# Substitutions in a minibinder directed at ribosomal protein bS6

The target was small ribosomal subunit protein bS6 from Clostridia.

Target sequence: MRAYECLYLVRPDIEDEAYTALVEKFNGVITSGGGEIESVDEWGKRRLAYEVRDYRDGKYILVQFSSNHEVSHEMERLMRISDDVLRFMVTRREEEK

Starting minibinder: GSERISEKEAEELAKEALGKGYKFDSLKTINYKGEEVYRILFEDAEPKEIKKLFSIFSVIVDKDGNILVSIYLN

Predicted structure:
């Protein structure tokens, strides 16, 4: 089990039901894979530092979780193929011990 | 711990930890590992050399004043 964080950016014009389902889908990948969600922090719609796929805004979600590598890899795979995710980054987090 | 800090104190602690170049954006309470903590967002106030994917920096401060997480924007 390793600590990860995932920051992902969702297109700002996504419908509310689709947004909720998307966030729940990614959270479910973590929990169904034996991982543990430490926090889900929705930053809301914010201005981007630069335009991404013609959007100037986007919805940020930061998830902090622990899991095996397979879960983090599946997260990246699903985000990469999602039409609603503009950008994502999964980073290993070093825990203070 | 037993000592609780205010939202203002948490913001100040987060700002001190980040140093110069960041501007306070917002604060809210979130759940982290089953406990309520302060989450503070800052924006990069000094555009550097390389464009980043994200321009927001997140700091988590617990109710005792400990900084638990600092997250970089790329």
């Amino acid at each position: 089990m390793r600590a990860y964080e995932c920051l992902y950016l969702v297109r700002p014009d996504i419908e509310d039901e689709a947004y909720t389902a998307l966030v729940e889908k990614f959270n479910g990948v973590i929990t169904s894979g034996g991982g543990e969600i430490e926090s889900v922090d929705e930053w809301g719609k914010r201005r981007l530092a630069y335009e991404v796929r013609d959007y100037r805004d986007g919805k940020y979600i930061l998830v902090q979780f622990s899991s095996n590598h397979e879960v983090s890899h599946e997260m990246e795979r699903l985000m990469r193929i999602s039409d609603d995710v503009l950008r994502f980054m999964v980073t290993r987090r070093e825990e203070e011990k | 711990g037993s000592e609780r800090i205010s939202e203002k104190e948490a913001e100040e602690l987060a700002k001190e930890a980040l140093g110069k170049g960041y501007k306070f954006d917002s604060l809210k309470t979130i759940n982290y590992k089953g406990e309520e903590v302060y989450r503070i967002l800052f924006e990069d106030a000094e555009p550097k050399e390389i464009k980043k994917l994200f321009s927001i920096f997140s700091v988590i401060v617990d109710k005792d004043g400990n900084i638990l997480v600092s997250i970089y924007l790329n």

All structures and binding effects reported here, however plausible, were computed rather than measured.

## 1. Positions 33, 53 and 56

The first variant combined K to E at position 33, L to Y at 53 and I to E at 56. Binder K33 had paired backbones with target E38, L53 had touched target Y50 and R87, and I56 had rested against target W43. Predicted engagement waned sharply, and the starting design remained the incumbent. No reliable complex emerged; placing a carboxylate against tryptophan was one possible cause.

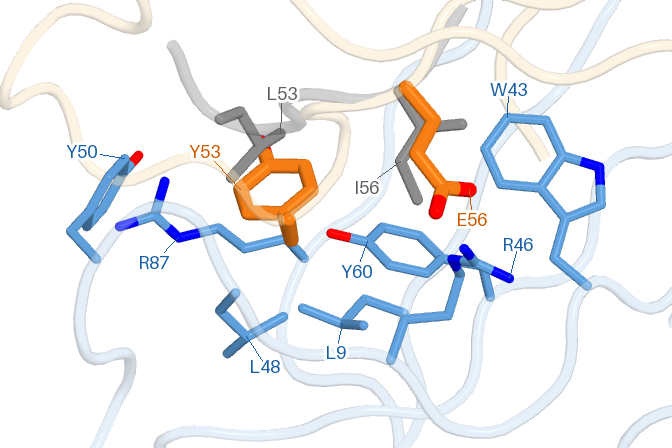
L to Y at 53 and I to E at 56 on the earlier pose, with old side chains gray, new ones orange and target residues, including W43, Y50 and R87, blue. Each close-up shows one of several predicted models, with close polar atoms joined by dashes; the text follows the consensus of the predictions, so the two can differ.

## 2. Position 32

Y to F at position 32 removed the hydroxyl from a ring lying against target E38. The modelled complex appeared far more stable, and this variant became the incumbent. F32 additionally reached target Q64, perhaps fitting better without a polar tip to solvate. The binder shifted: its S70 and Y72 hydrogen-bonded to target E5, and Y72 replaced binder F54 against target L7.

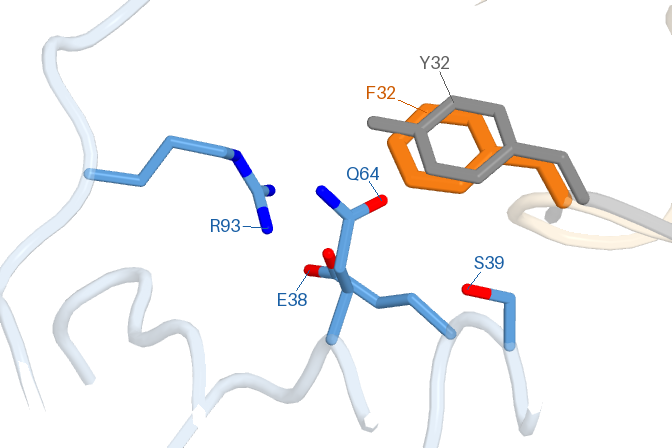
Y to F at 32, with target E38, S39, Q64 and R93.

## 3. Position 60

I to Q at position 60 replaced a residue that grazed target Q64. The substitution appeared neutral for predicted binding and was not retained. Binder Q60 hydrogen-bonded to Q64, a gain that may only have repaid the cost of desolvating the amides.

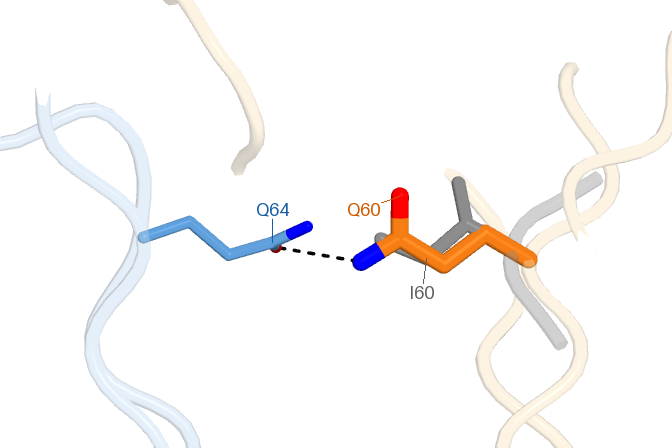
I to Q at 60, with target Q64.

## 4. Position 72

Y to R at position 72 removed a side chain that hydrogen-bonded to target E5 and covered target L7, W43, L62 and M89. Modelled binding dropped, and the incumbent stood. R72 found no lasting partner, and the binder moved, returning its F54 to target L7 and Y60. This largely nonpolar patch probably suited a ring better than a charge.

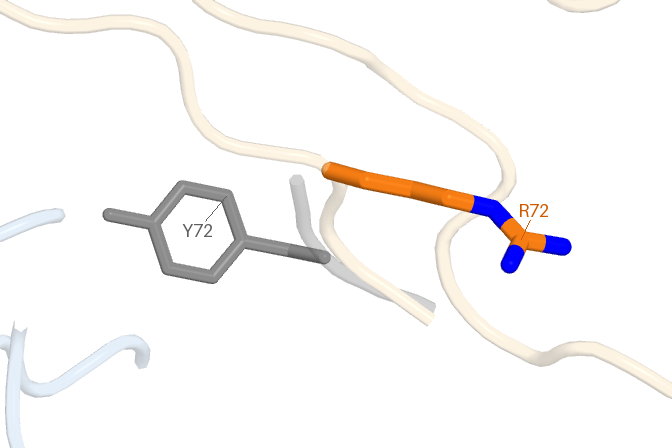
Y to R at 72, with the old binder superposed on the new pose and no target residue in range.

## 5. Positions 31, 39 and 70

N to Y at position 31 accompanied R to Y at 39 and S to Q at 70. Binder N31 had brushed target E38 and S39, R39 had formed a salt bridge with target D41, and S70 had hydrogen-bonded to target E5. Computed engagement fell steeply, and the variant was discarded. Its placement was uncertain, although losing the salt bridge was a plausible cause of the fall.

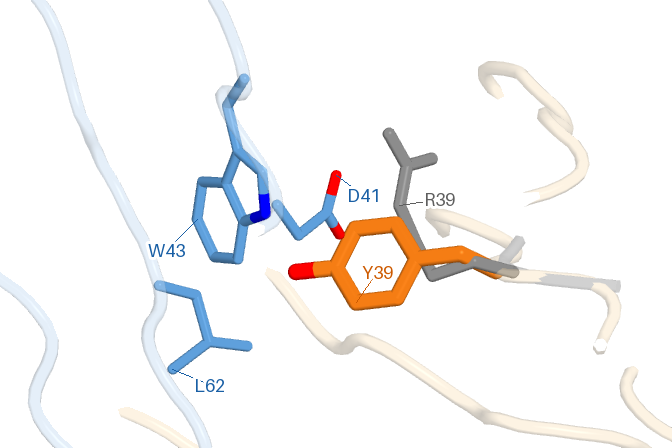
R to Y at 39 on the earlier pose, with target D41, W43 and L62.

## 6. Positions 32, 43 and 74

This variant carried F to D at position 32, E to D at 43 and N to Y at 74. Binder F32 had contacted target E38 and Q64, and E43 had paired with target R46. Binder N74 had hydrogen-bonded to the target's Y60 and R47 backbone while touching its L48 and A49. The predicted complex appeared far less stable than the incumbent, which was kept. No dependable arrangement was found. Repulsion from E38, a shorter reach toward R46 and terminal crowding could each have contributed.

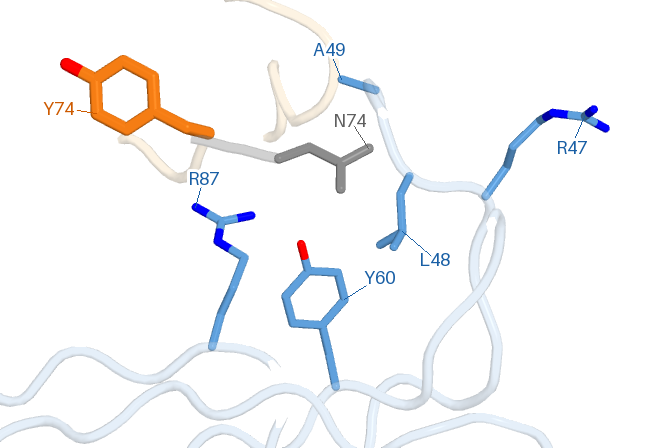
N to Y at 74 on the earlier pose, with target R47, L48, A49 and Y60.

## 7. Position 74

N to H at position 74 exchanged only the amide that bonded to target R47 and Y60. It appeared to compromise predicted binding and was dropped. H74 merely skimmed target M89, and in the shifted pose binder S70 and Y72 lost their bonds to target E5. The imidazole presumably could not reproduce the amide's bonding geometry.

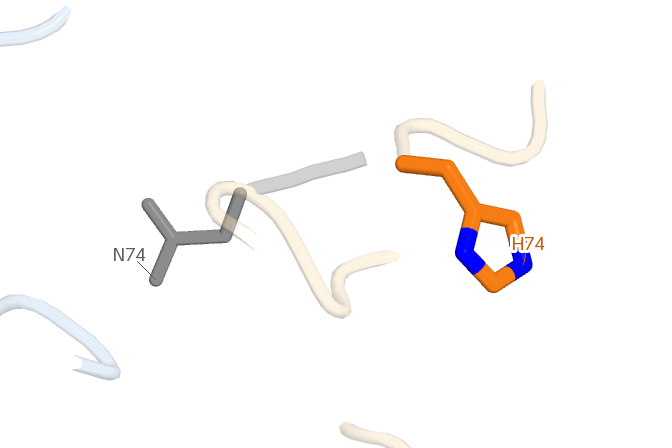
N to H at 74, with the old binder superposed on the new pose and no target residue in range.

## 8. Position 72

Y to K at position 72 replaced the ring spanning target E5, L7, W43, L62 and M89 with a flexible cation. Binding declined in the model, leaving the incumbent in place. K72 made no persistent contact, and the binder slid, losing hydrogen bonds to target E5, R47 and R87. As with arginine, any attraction to E5 apparently failed to replace aromatic packing.

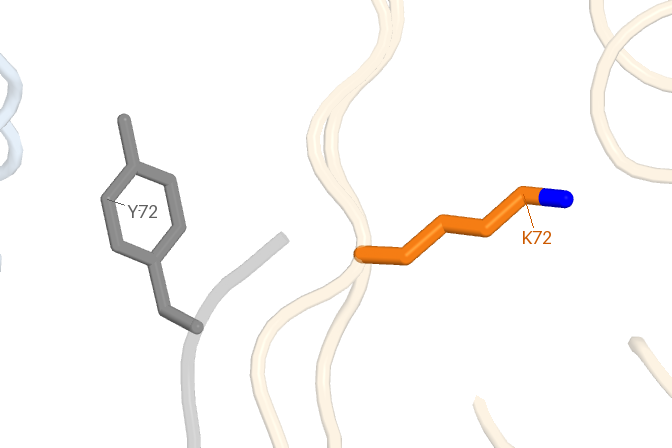
Y to K at 72, with the old binder overlaid on the new pose and no target residue near enough to draw.

## 9. Positions 28, 53 and 72

K to M at position 28 joined L to Y at 53 and Y to W at 72. Binder K28 had engaged the target's D41 carboxylate and E42 backbone, L53 had lacked a steady partner, and Y72 had covered the patch around target L7. Predicted engagement weakened greatly, and the incumbent remained. With no trustworthy pose, the lost salt bridge could not be distinguished from added bulk as the cause.

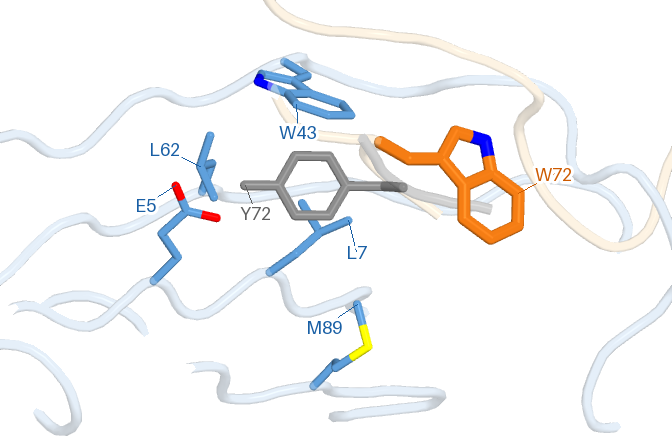
Y to W at 72 on the earlier pose, with target E5, L7, W43, L62 and M89.

## 10. Position 39

R to Y at position 39, now alone, removed a cation paired with target D41. The computed complex appeared far less stable than the incumbent and was set aside. No definite binding mode emerged. This substitution was therefore enough for a loss like that of variant 5, probably because a neutral ring could not balance the aspartate.

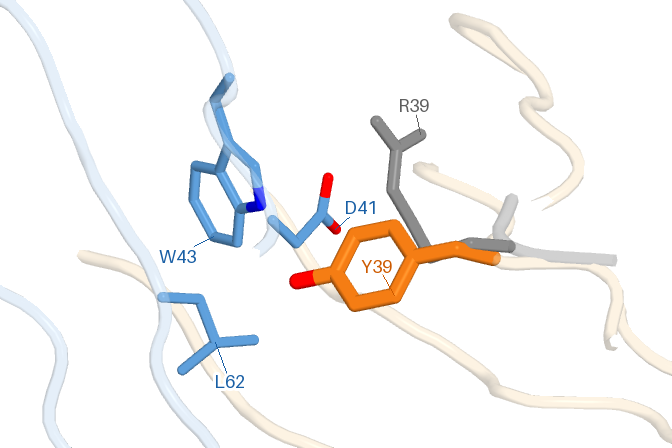
R to Y at 39 alone, overlaid on the earlier pose beside target D41, W43 and L62.

## 11. Position 52

K to E at position 52 reversed the charge of a loop residue that grazed target Y50. It appeared to impair modelled binding and was not kept. E52 lightly touched target A49 and Y50, while the binder shifted and lost hydrogen bonds to target E5. The faint local contacts did not explain this movement.

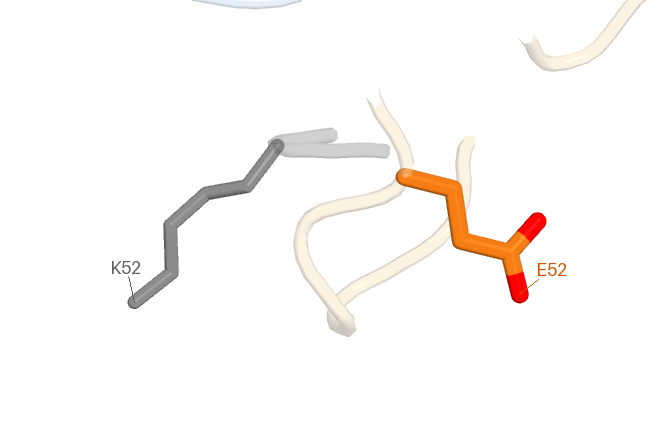
K to E at 52, with the old binder superposed on the new pose and no target residue in range.

## 12. Position 32

F to V at position 32 shortened the side chain lying against target E38 and Q64. Predicted binding dropped steeply, and the incumbent held. The binder could not be placed reliably. Hydrophobicity alone seemed insufficient here without the ring's reach and flat face.

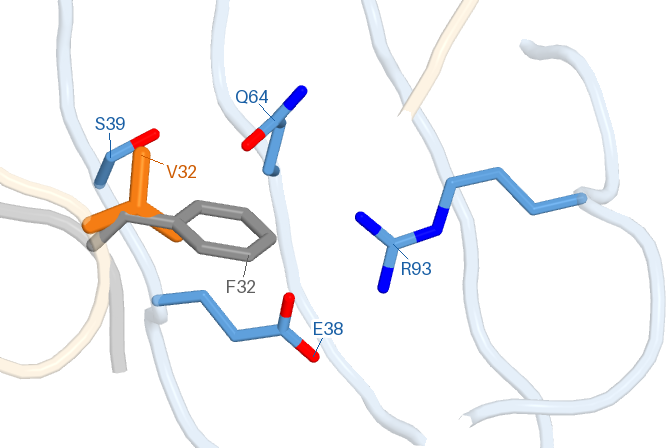
F to V at 32, with target E38, S39, Q64 and R93.

## 13. Positions 54, 73 and 74

F to Y at position 54 came with L to K at 73 and N to T at 74. Binder F54 had touched target A49, the L73 backbone had hydrogen-bonded to target R87, and N74 had bonded to target R47 and Y60. Computed engagement persisted essentially unchanged, so the incumbent stayed. Binder Y54 still met A49, K73 brushed R87, and T74 rested against Y60. The contacts did not explain why losing hydrogen bonds cost so little.

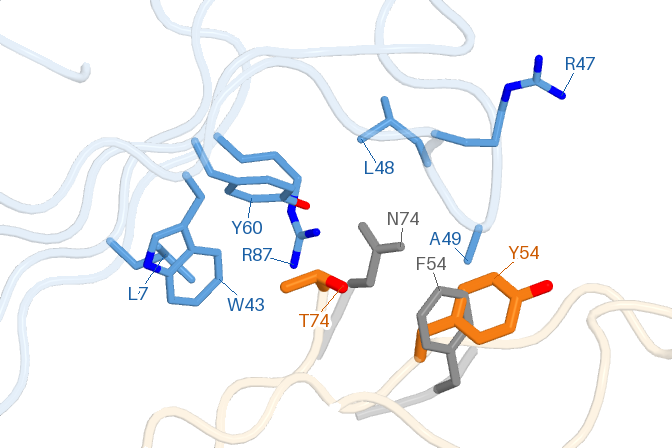
N to T at 74 and F to Y at 54, with target R47, A49, Y60 and R87.

## 14. Positions 54, 60 and 73

This variant combined F to L at position 54, I to Q at 60 and L to Y at 73. The old residues had respectively touched target A49, grazed target Q64 and bonded through the backbone to target R87. The modelled complex appeared more stable, and all three substitutions entered the incumbent.

In a shifted pose, L54 met target W43 and Y60, and Q60 hydrogen-bonded to Q64. Y73 took over the role of binder Y72, bonding to target E5 and covering target L7, W43 and L62. The new alignment, which also brought binder L53 onto target L48 and V52, may have fitted better, although no single substitution could be credited.

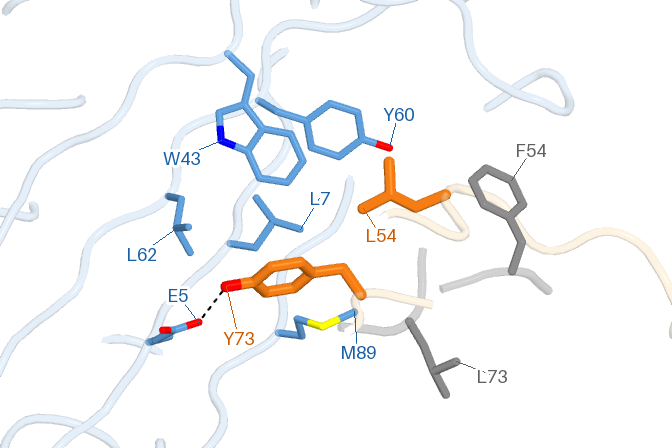
L to Y at 73 and F to L at 54, with the old binder superposed on the new pose beside target E5, L7, W43 and Y60.

## 15. Positions 39, 43 and 60

R to M at position 39, E to Q at 43 and Q to L at 60 replaced the polar partners of target D41, R46 and Q64, respectively. Together they appeared to compromise predicted binding severely and were rejected. The binder moved, leaving M39 on target W43, Q43 on target A49 and Y50, and L60 without a stable contact. The new packing probably could not repay the lost salt bridges and hydrogen bond.

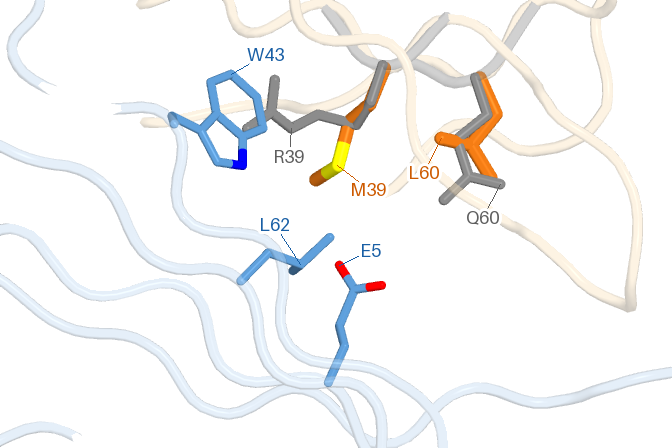
R to M at 39 and Q to L at 60, with the old binder superposed on the new pose beside target E5, W43 and L62.

## 16. Position 41

L to F at position 41 enlarged a side chain resting on target W43. Modelled binding fell sharply, and the incumbent was retained. F41 still met W43, and binder Y72 gained packing, but binder I56 lost W43 and E43 lost its salt bridge to target R46. The ring may have crowded its neighbours out of position.

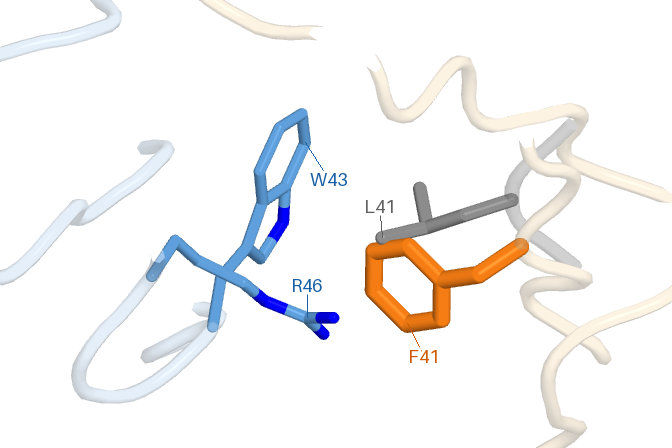
L to F at 41, with target W43 and R46.

## 17. Positions 31, 50 and 54

N to T at position 31 accompanied I to E at 50 and L to F at 54. Binder N31 had skimmed target E38 and S39, I50 had made no lasting contact, and L54 had touched target W43 and Y60. Predicted engagement intensified, and the variant became the incumbent.

The T31 backbone hydrogen-bonded to S39, E50 remained unengaged, and the restored F54 spread across target L7, Y60, R87, F88 and M89. This broader packing was a plausible contributor, though its effect was not isolated.

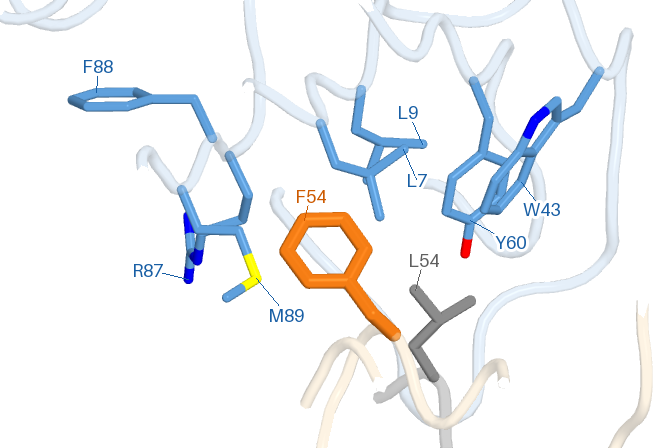
L to F at 54, with target L7, Y60, R87, F88 and M89.

## 18. Positions 32, 56 and 58

F to H at position 32 joined I to R at 56 and S to L at 58. Binder F32 had contacted target E38, Q64 and R93, I56 had rested on target W43, and S58 had brushed target W43 and L62. The computed complex appeared far less stable than the incumbent, which stood. No credible pose was obtained; a more polar ring at 32, or charge and bulk beside W43, could have been responsible.

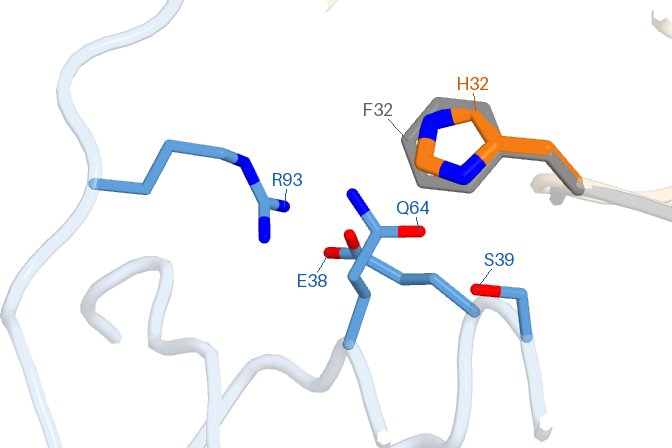
F to H at 32, with target E38, S39, Q64 and R93.

## The resulting design and the target's preferences

Variant 17 was the best design overall, with predicted binding far better than at the start. It differed from the starting binder in carrying T31, F32, E50, Q60 and Y73.

Final sequence: GSERISEKEAEELAKEALGKGYKFDSLKTITFKGEEVYRILFEDAEPKEEKKLFSIFSVQVDKDGNILVSIYYN

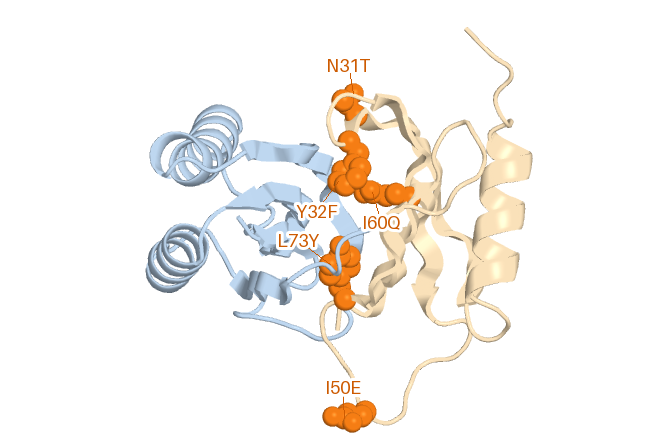
The final complex, with the target pale blue, the binder pale orange and side chains that differ from the start as orange spheres.

The predictions favored aromatic cover for the target's nonpolar patch around L7, W43, L62 and M89. Binder F54 supplied part of it, together with a tyrosine, at 72 or 73 depending on the pose, that also hydrogen-bonded to target E5. Aliphatic L41 and I56 on the binder lay against target W43, and phenylalanine was preferred to tyrosine or valine at binder position 32.

Around this core, the favored designs kept complementary charges, with binder K28 and R39 facing target D41, and binder D25 and E43 facing target R46. Hydrogen bonds from the binder's Q60 and its T31 and K33 backbones completed the rim, although Q60 alone was neutral. The predictions argued against tyrosine at 39, phenylalanine at 41, glutamate at 52, histidine at 74, and a cation in place of the tyrosine covering the nonpolar patch.